Q: The target is an addiction module antidote protein from Gammaproteobacteria: MTDKLIPFDIVDYLDSEEAIAEYLSQVQAEGDPDELQRALIYVAKAREILRAKSERSSLDIKPAE

The starting design is an antibody Fv: VH: QVQLVQSGAEVKKPGASVKVSCKASGYSFRFVFINWMRQAPGQGLEWMGWIVPIARETKYADKFQGRVTFTLDTSISTAYMELSRLRSDDTAVYYCARSTITGSRPFNYWGQGTLVTVSS VL: DVVMTQSPLSLPVTLGQPASISCRSSQSLLYSDGNNYLHWYLQKPGQSPQLLIYKASRRASGVPDRFSGSGSGTDFTLKISRVEAEDVGVYYCMQSLQEPYTFGQGTKLEIK

A model of the two together, with the target as the first chain:
């Protein structure tokens, strides 16, 4: 997800709970409620992608060849 | 506490290059923009561009495109600005400053500045 | 490029009196999120610039409430309700809506 003020998709870099925690910690430290609200939207999207990857991985049952 | 510490003053001849360092402490180095500005003696501020550590993407103001390079050493939380083919009108104090990753608070912390003097 | 024009360029002020600085942009700084991406910085003598006001009207951390910002679109104002000796320096407006980011020429505030 990219807009004019963010020239790249931050969600691509929120690829683990460690990365998400680091990002949120920094946004919270800046103390701007508008930024925090946007950050939570990005985190929710990132977590959905992580959950989908985890579910796909746990369902990946390879037949014998 | 957020802190940006820059390398010391430099004296250069025309045609040389200079590399200024900007070491960050007291915050995450990944989720910010690192911006570079300069200020010629007695003059105003001029934006040179930015680098985003997490994405390793750069933007250079057109005036500096082809002469400036921004790099990182993430192991020591340090950004670098290298300006080549120096000329006398490049004499200025060079600043690094950070912005929030969302762009909401541009240049909310500044380094102390690095004087670069270009003279023959 | 977005041109930022400040007035006045020189501002002598008596201690304890109000001061006002104007900044005009050649293009609207109002973004689709409802915010104006116009910011104010103070550079005290011999120091780096410091952020005072962001998004036209929001005070940065640690900035006294005698500083206020207002305006929208292309016309913005920084006000100091009562000038103190520590307020001496050069004030810059800067826009971050469109690259290249651009600064006003600066307003030098001095105690007379």
């Amino acid at each position: 997800m990219t807009d004019k003020l963010i020239p790249f998709d931050i969600v691509d870099y929120l690829d683990s709970e460690e990365a998400i925690a680091e990002y949120l910690s920094q946004v919270q430290a800046e103390g701007d409620p508008d930024e925090l609200q946007r950050a939570l939207i990005y985190v929710a999207k990132a977590r959905e992608i992580l959950r989908a990857k985890s579910e796909r991985s746990s369902l990946d049952i390879k037949p014998a060849e | 506490q957020v802190q940006l510490v820059q390398s010391g003053a430099e004296v250069k001849k025309p045609g040389a290059s200079v590399k200024v360092s900007c070491k960050a402490s007291g915050y995450s180095f990944r989720f910010v923009f690192i911006n570079w500005m300069r200020q010629a003696p007695g003059q105003g501020l001029e934006w040179m561009g930015w680098i985003v550590p997490i994405a390793r993407e750069t933007k250079y103001a057109d005036k500096f495109q082809g002469r400036v390079t921004f790099t990182l050493d993430t192991s020591i939380s340090t950004a670098y600005m290298e300006l080549s083919r120096l000329r006398s009108d490049d004499t200025a104090v060079y600043y690094c400053a950070r912005s929030t990753i969302t762009g909401s608070r541009p240049f909310n912390y500044w380094g102390q500045g690095t004087l670069v003097t270009v003279s023959s | 490029d977005v041109v930022m024009t400040q007035s006045p360029l020189s501002l002598p002020v008596t201690l304890g009196q109000p001061a006002s600085i104007s900044c005009r942009s050649s293009q609207s700084l109002l973004y689709s999120d409802g915010n104006n991406y116009l910011h104010w910085y103070l550079q005290k003598p011999g120091q780096s610039p410091q952020l005072l006001i962001y998004k036209a009207s929001r005070r940065a951390s640690g900035v006294p409430d005698r500083f206020s910002g207002s305006g929208s679109g292309t016309d913005f104002t920084l006000k100091i309700s009562r000038v103190e000796a520590e307020d001496v320096g050069v004030y810059y407006c800067m826009q971050s809506l469109q690259e290249p980011y651009t600064f006003g020429q600066g307003t030098k505030l001095e105690i007379k």

How does it sit?

A: With each chain numbered sequentially, heavy-chain Phe31, Phe33, Ile54 and Ile101 cover a hydrophobic patch including target Phe8, Ile10, Tyr13 and Tyr23. The light chain meets target Leu5 and forms salt bridges with target Asp32, Asp34 and Arg38. All structures and outcomes here are computed, not measured.

Q: The first round swaps light-chain aspartate 33 to lysine and serine 96 to phenylalanine. The aspartate pairs with target Arg38; the serine grazes target Leu5. Is predicted binding tighter or looser?

A: Looser. Light-chain Lys33 rests against target Asp34, while the phenylalanine still only grazes target Leu5. Losing the salt bridge probably hurts.

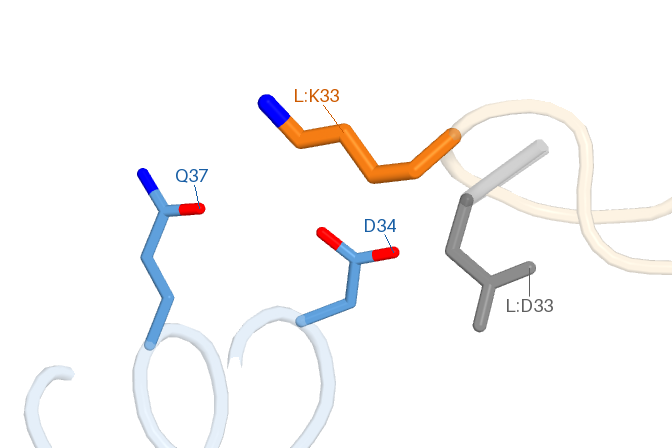
Light-chain aspartate 33 to lysine near target Asp34 and Gln37, with the old binder overlaid on the new pose (old side chain gray, new orange, target blue). These views use one predicted model apiece and draw its polar contacts as dashes; the text goes by what most predictions agree on, which may be fewer bonds.

Q: Predicted gain, loss or no change from heavy-chain phenylalanine 31 to methionine and tryptophan 50 to glycine? The phenylalanine contacts target Ile10, Leu14, Glu22, Tyr23 and Gln26; the tryptophan, target Pro7.

A: Essentially no change, so the start stays. Methionine lies against target Ala19, Glu22 and Tyr23. Glycine loses contact, but heavy-chain Lys59 reaches target Pro7, perhaps compensating.

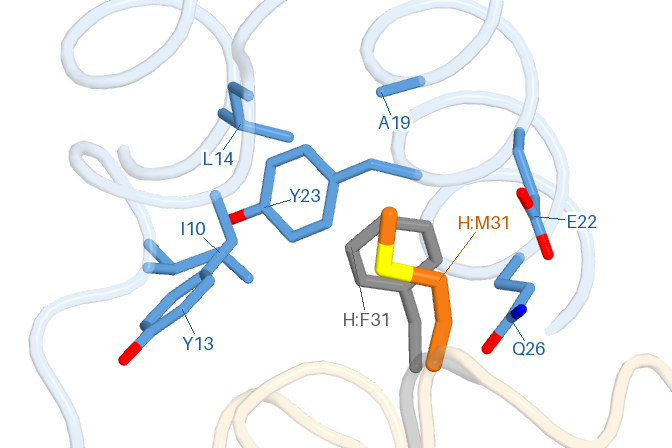
Heavy-chain phenylalanine 31 to methionine, with target Ile10, Leu14, Ala19, Glu22 and Tyr23.

Q: Take heavy-chain valine 32 to glutamine, alanine 55 to tryptophan and arginine 105 to threonine. The originals respectively brush target Gln26, touch target Phe8 and Tyr13, and hydrogen-bond to target Glu30's backbone. Should we expect worse binding?

A: Yes, worse. Threonine loses the hydrogen bond, a plausible cost, while tryptophan finds no new partners and glutamine only skims the target.

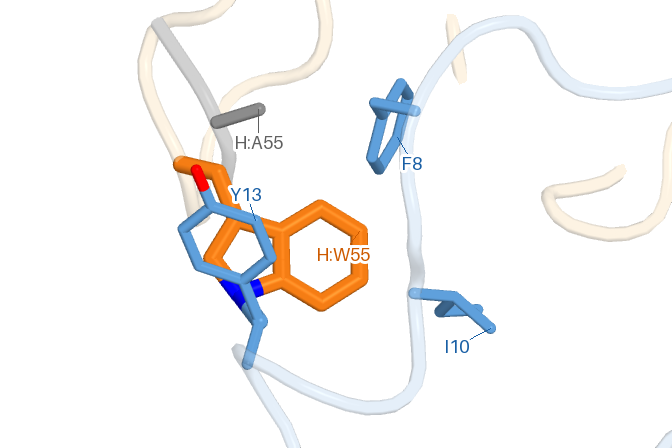
Heavy-chain alanine 55 to tryptophan, with target Phe8, Ile10 and Tyr13.

Q: What about heavy-chain phenylalanine 31 to arginine, on the hydrophobic patch, with light-chain arginine 58 to glutamate, where arginine bridges target Asp32 and Asp34? Tighter or looser in the model?

A: Far looser, and no reliable pose emerges. Burying a charge and facing acids with another acid could both contribute.

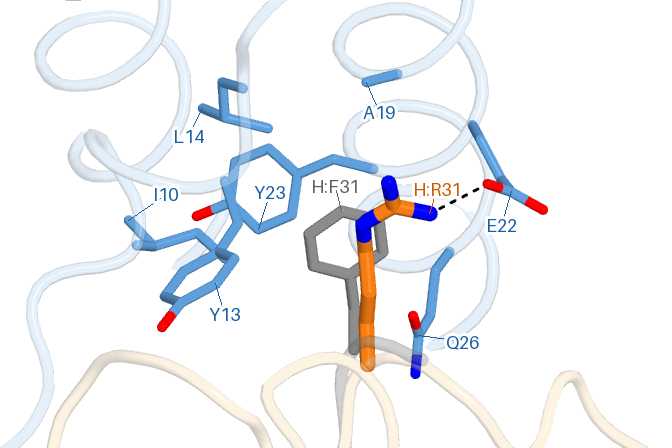
Heavy-chain phenylalanine 31 to arginine, with target Ile10, Leu14, Glu22 and Tyr23.

Q: Light-chain asparagine 35 goes to lysine and alanine 60 to phenylalanine. The asparagine just reaches target Asp34; the alanine has no lasting contact. A computed gain or loss?

A: A gain, and both swaps enter the best design so far. Light-chain Lys35 forms a salt bridge with target Asp34, the likelier contributor since the phenylalanine stays off the target.

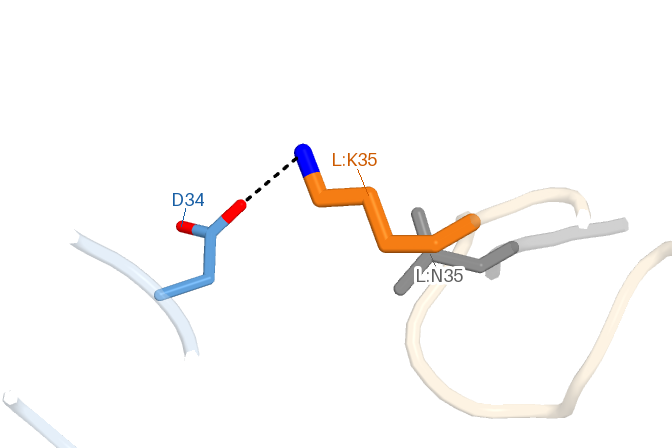
Light-chain asparagine 35 to lysine, with target Asp34.

Q: Is binding expected to worsen with heavy-chain threonine 102 to histidine and light-chain aspartate 33 to isoleucine? The threonine touches target Val27 and Glu35 and hydrogen-bonds to target Glu30; the aspartate pairs with target Arg38.

A: Yes. Histidine hydrogen-bonds to target Tyr23 and Glu35 instead. Isoleucine loses the salt bridge, and light-chain Lys35 sits near target Arg38, suggesting repulsion.

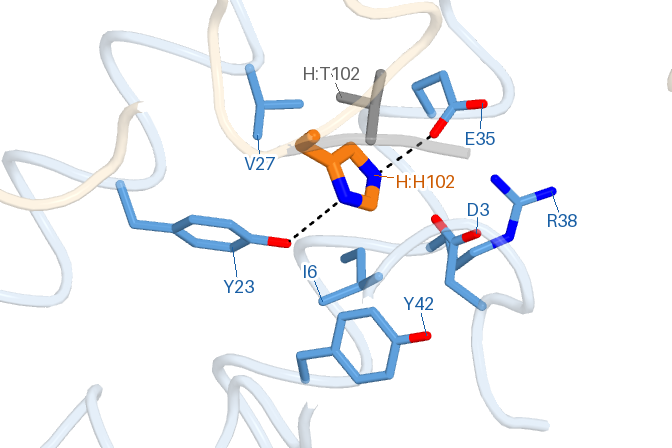
Heavy-chain threonine 102 to histidine, with target Ile6, Tyr23, Val27 and Glu35.

Q: Next come heavy-chain glycine 103 to asparagine and light-chain tyrosine 54 to phenylalanine. The glycine's backbone bonds to target Glu35; the tyrosine touches target Asp32 and bonds to target Glu30's backbone. Tighter or looser, as modelled?

A: Tighter, and both carry forward. Asparagine keeps the backbone bond, hydrogen-bonds to the backbone of target Asp3 and Leu5, and contacts target Lys4 and Arg38. Phenylalanine retains only the packing. Anchoring the target's N-terminal loop may outweigh losing the hydroxyl.

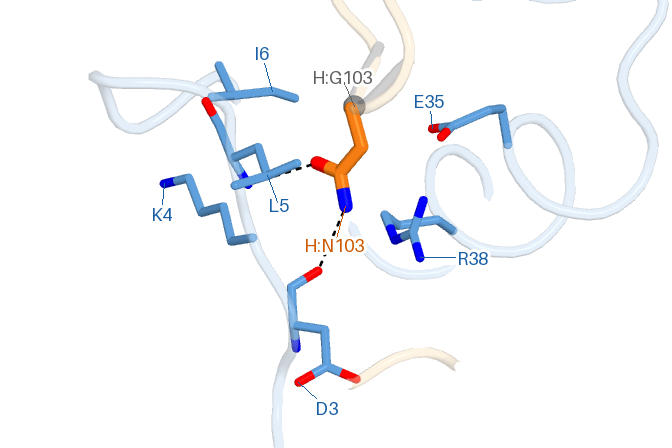
Heavy-chain glycine 103 to asparagine, with target Asp3, Lys4, Leu5, Glu35 and Arg38.

Q: Predicted gain or loss from light-chain serine 32 to histidine and tyrosine 37 to aspartate? The serine hydrogen-bonds to target Asp3; the tyrosine leans on target Leu5.

A: Loss. Histidine touches target Met1 and aspartate pairs with target Lys4, but target Leu5 loses packing from both chains, which the salt bridge apparently cannot repay.

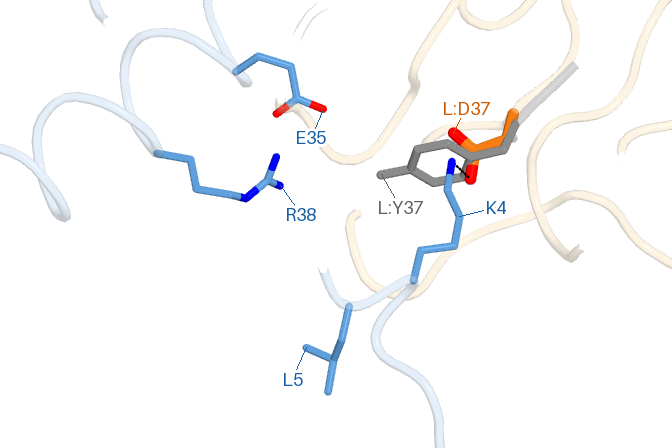
Light-chain tyrosine 37 to aspartate, with target Lys4, Leu5, Glu35 and Arg38.

Q: Suppose light-chain tyrosine 37 to aspartate comes with heavy-chain arginine 105 to methionine. Both originals currently contact target Leu5, the arginine by a hydrogen bond to its backbone. Would we expect weaker binding?

A: Yes, weaker. Methionine settles against target Asp32, and aspartate hardly reaches target Leu5. Loosening that leucine is again a likely cause.

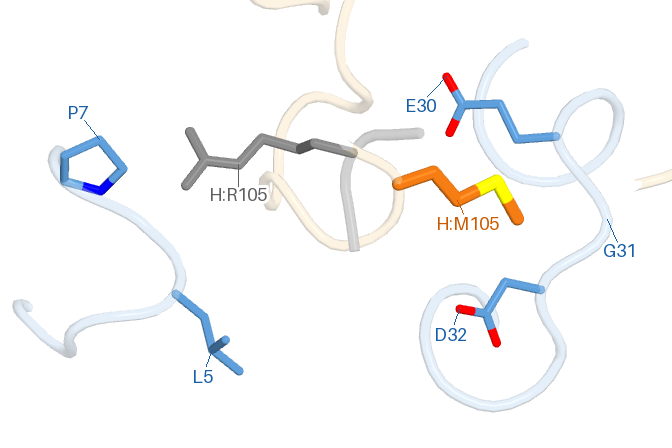
Heavy-chain arginine 105 to methionine, with target Leu5, Glu30 and Asp32.

Q: This round swaps heavy-chain threonine 102 to lysine, asparagine 103 to tyrosine and proline 106 to arginine. Threonine and proline contact target Glu30, while asparagine holds the target's N-terminal loop. Is the prediction tighter or looser?

A: Far looser. Arginine bridges target Glu30 and Asp32, but lysine shifts to target Ile6 and Tyr42, and tyrosine makes only glancing contact. Dismantling the hydrogen bonds of heavy-chain residues 102 to 104 probably dominates.

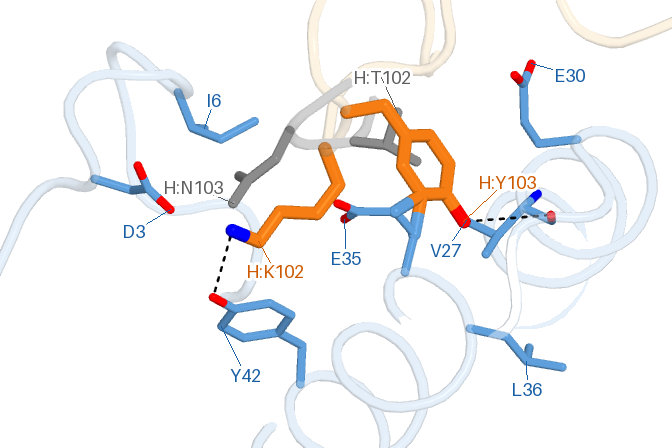
Heavy-chain asparagine 103 to tyrosine and threonine 102 to lysine, with target Ile6, Glu30, Glu35 and Tyr42.

Q: And heavy-chain isoleucine 101 to asparagine and serine 104 to lysine, plus light-chain arginine 58 to histidine? Isoleucine touches target Ile6, Phe8, Ile10 and Tyr23; serine bonds to target Glu30 and Glu35; arginine bridges target Asp32 and Asp34. Computed gain or loss?

A: Loss. Asparagine hydrogen-bonds to target Tyr23 and Glu35, lysine meets target Leu5, and histidine disengages. These contacts seem a poor trade for hydrophobic packing and salt bridges.

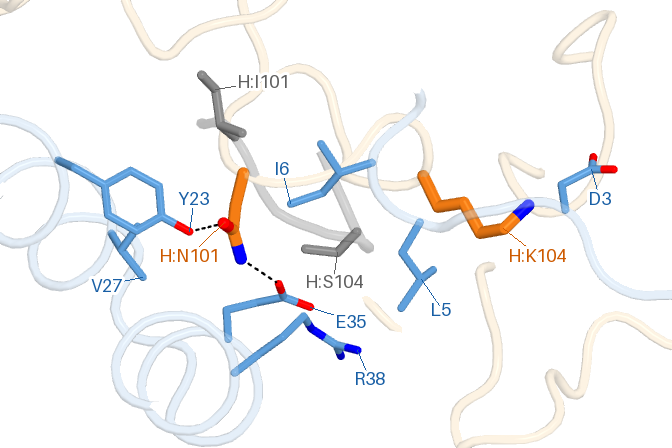
Heavy-chain isoleucine 101 to asparagine and serine 104 to lysine, with target Leu5, Ile6, Tyr23 and Glu35.

Q: Should predicted binding suffer from heavy-chain valine 32 to isoleucine and light-chain tyrosine 31 to asparagine? Valine rests on target Gln26, tyrosine on target Asp3 and Leu5.

A: No, it is about the same, and neither swap is kept. Isoleucine grazes target Gln26 and asparagine loses contact, so the old contacts may be dispensable.

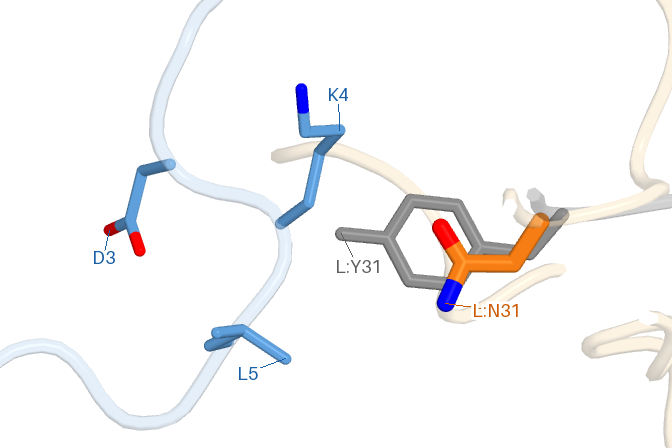
Light-chain tyrosine 31 to asparagine, with target Asp3, Lys4 and Leu5.

Q: Consider heavy-chain valine 32 to asparagine and arginine 98 to lysine, with light-chain arginine 58 to lysine. The first two contact target Gln26; the third bridges target Asp32 and Asp34. Modelled tighter or looser than the best design so far?

A: Tighter, and all three are kept. Asparagine hydrogen-bonds to target Gln26 as heavy-chain Lys98 lets go, and light-chain Lys58 holds only target Asp32. Heavy-chain Phe33 gains packing against target Pro7 and Phe8, which may help, though the contacts offer no clear explanation.

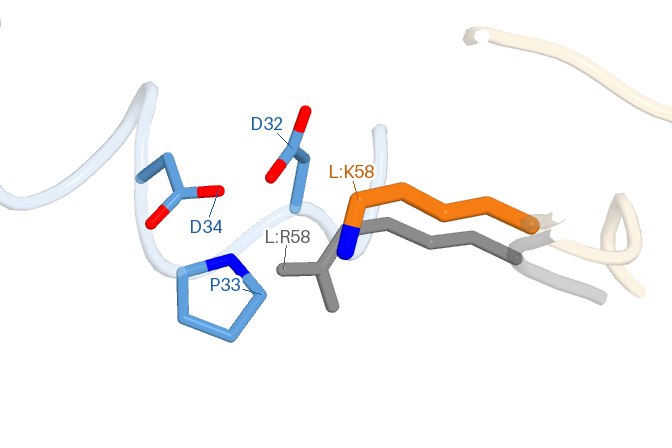
Light-chain arginine 58 to lysine, with target Asp32, Pro33 and Asp34.

Q: Expected gain or loss from heavy-chain tryptophan 50 to arginine and alanine 55 to lysine, plus light-chain phenylalanine 54 to glycine? On the target, tryptophan touches Pro7, alanine Phe8 and Tyr13, and phenylalanine Asp32.

A: A large loss. Arginine and lysine keep those partners but bring charge onto a hydrophobic surface, while glycine abandons target Asp32. Either could be costly.

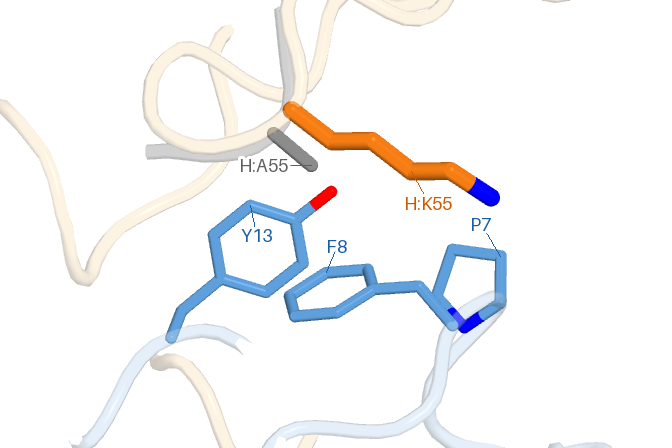
Heavy-chain alanine 55 to lysine, with target Pro7, Phe8 and Tyr13.

Q: Is worse binding predicted for heavy-chain isoleucine 101 to leucine and asparagine 103 to tyrosine, with light-chain tyrosine 31 to proline? On the target, isoleucine contacts Ile6, Phe8 and Ile10; asparagine Lys4, Leu5, Glu35 and Arg38; tyrosine Asp3 and Leu5.

A: Yes, worse. Leucine misses target Ile6, and proline makes no stable contact. Heavy-chain Tyr103 bonds to target Asp3 and Tyr42 but not target Leu5's backbone. A poorer fit along that target loop seems likely.

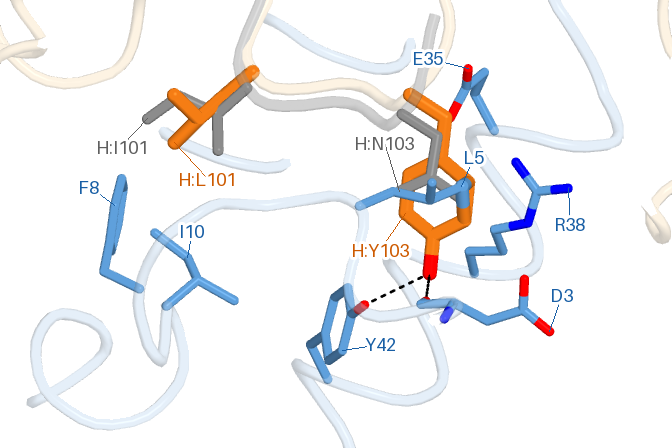
Heavy-chain asparagine 103 to tyrosine and isoleucine 101 to leucine, with target Asp3, Leu5, Phe8, Ile10 and Tyr42.

Q: Which design comes out best overall?

A: This one, predicted to bind far better than the start: VH: QVQLVQSGAEVKKPGASVKVSCKASGYSFRFNFINWMRQAPGQGLEWMGWIVPIARETKYADKFQGRVTFTLDTSISTAYMELSRLRSDDTAVYYCAKSTITNSRPFNYWGQGTLVTVSS VL: DVVMTQSPLSLPVTLGQPASISCRSSQSLLYSDGKNYLHWYLQKPGQSPQLLIFKASKRFSGVPDRFSGSGSGTDFTLKISRVEAEDVGVYYCMQSLQEPYTFGQGTKLEIK

It carries heavy-chain Asn32, Lys98 and Asn103, and light-chain Lys35, Phe54, Lys58 and Phe60.

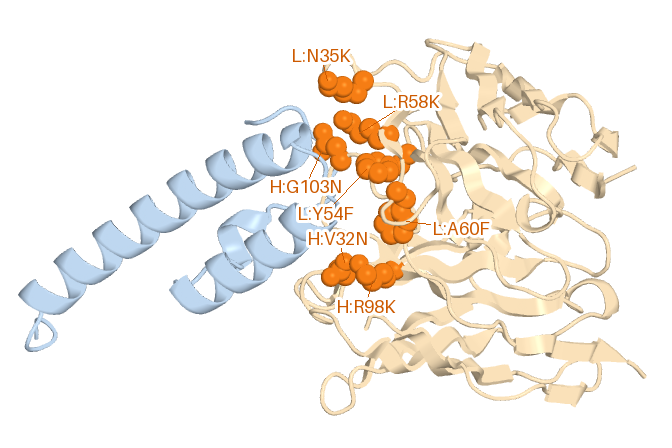
The final complex, target pale blue and binder pale orange, with side chains that differ from the start as orange spheres.

Q: What does this target want from a binder?

A: The swaps come in groups, so individual roles are inferred. The predictions favor nonpolar residues over the target's hydrophobic patch: heavy-chain Phe31, Phe33, Ile101 and a small Ala55. They favor compact hydrogen-bonding residues at heavy-chain 102 to 104, engaging target Glu30, Glu35 and the Leu5 backbone, and asparagine at heavy-chain 32 for target Gln26.

On the light chain, they favor Tyr37 against target Leu5, Asp33 opposite target Arg38, and positive charges at 35, 55 and 58 facing target Asp32 and Asp34. They disfavor charge on the hydrophobic patch, acid beside those aspartates, bulky replacements at heavy-chain 102 to 104, and giving up heavy-chain Arg105 or the ring at light-chain 54.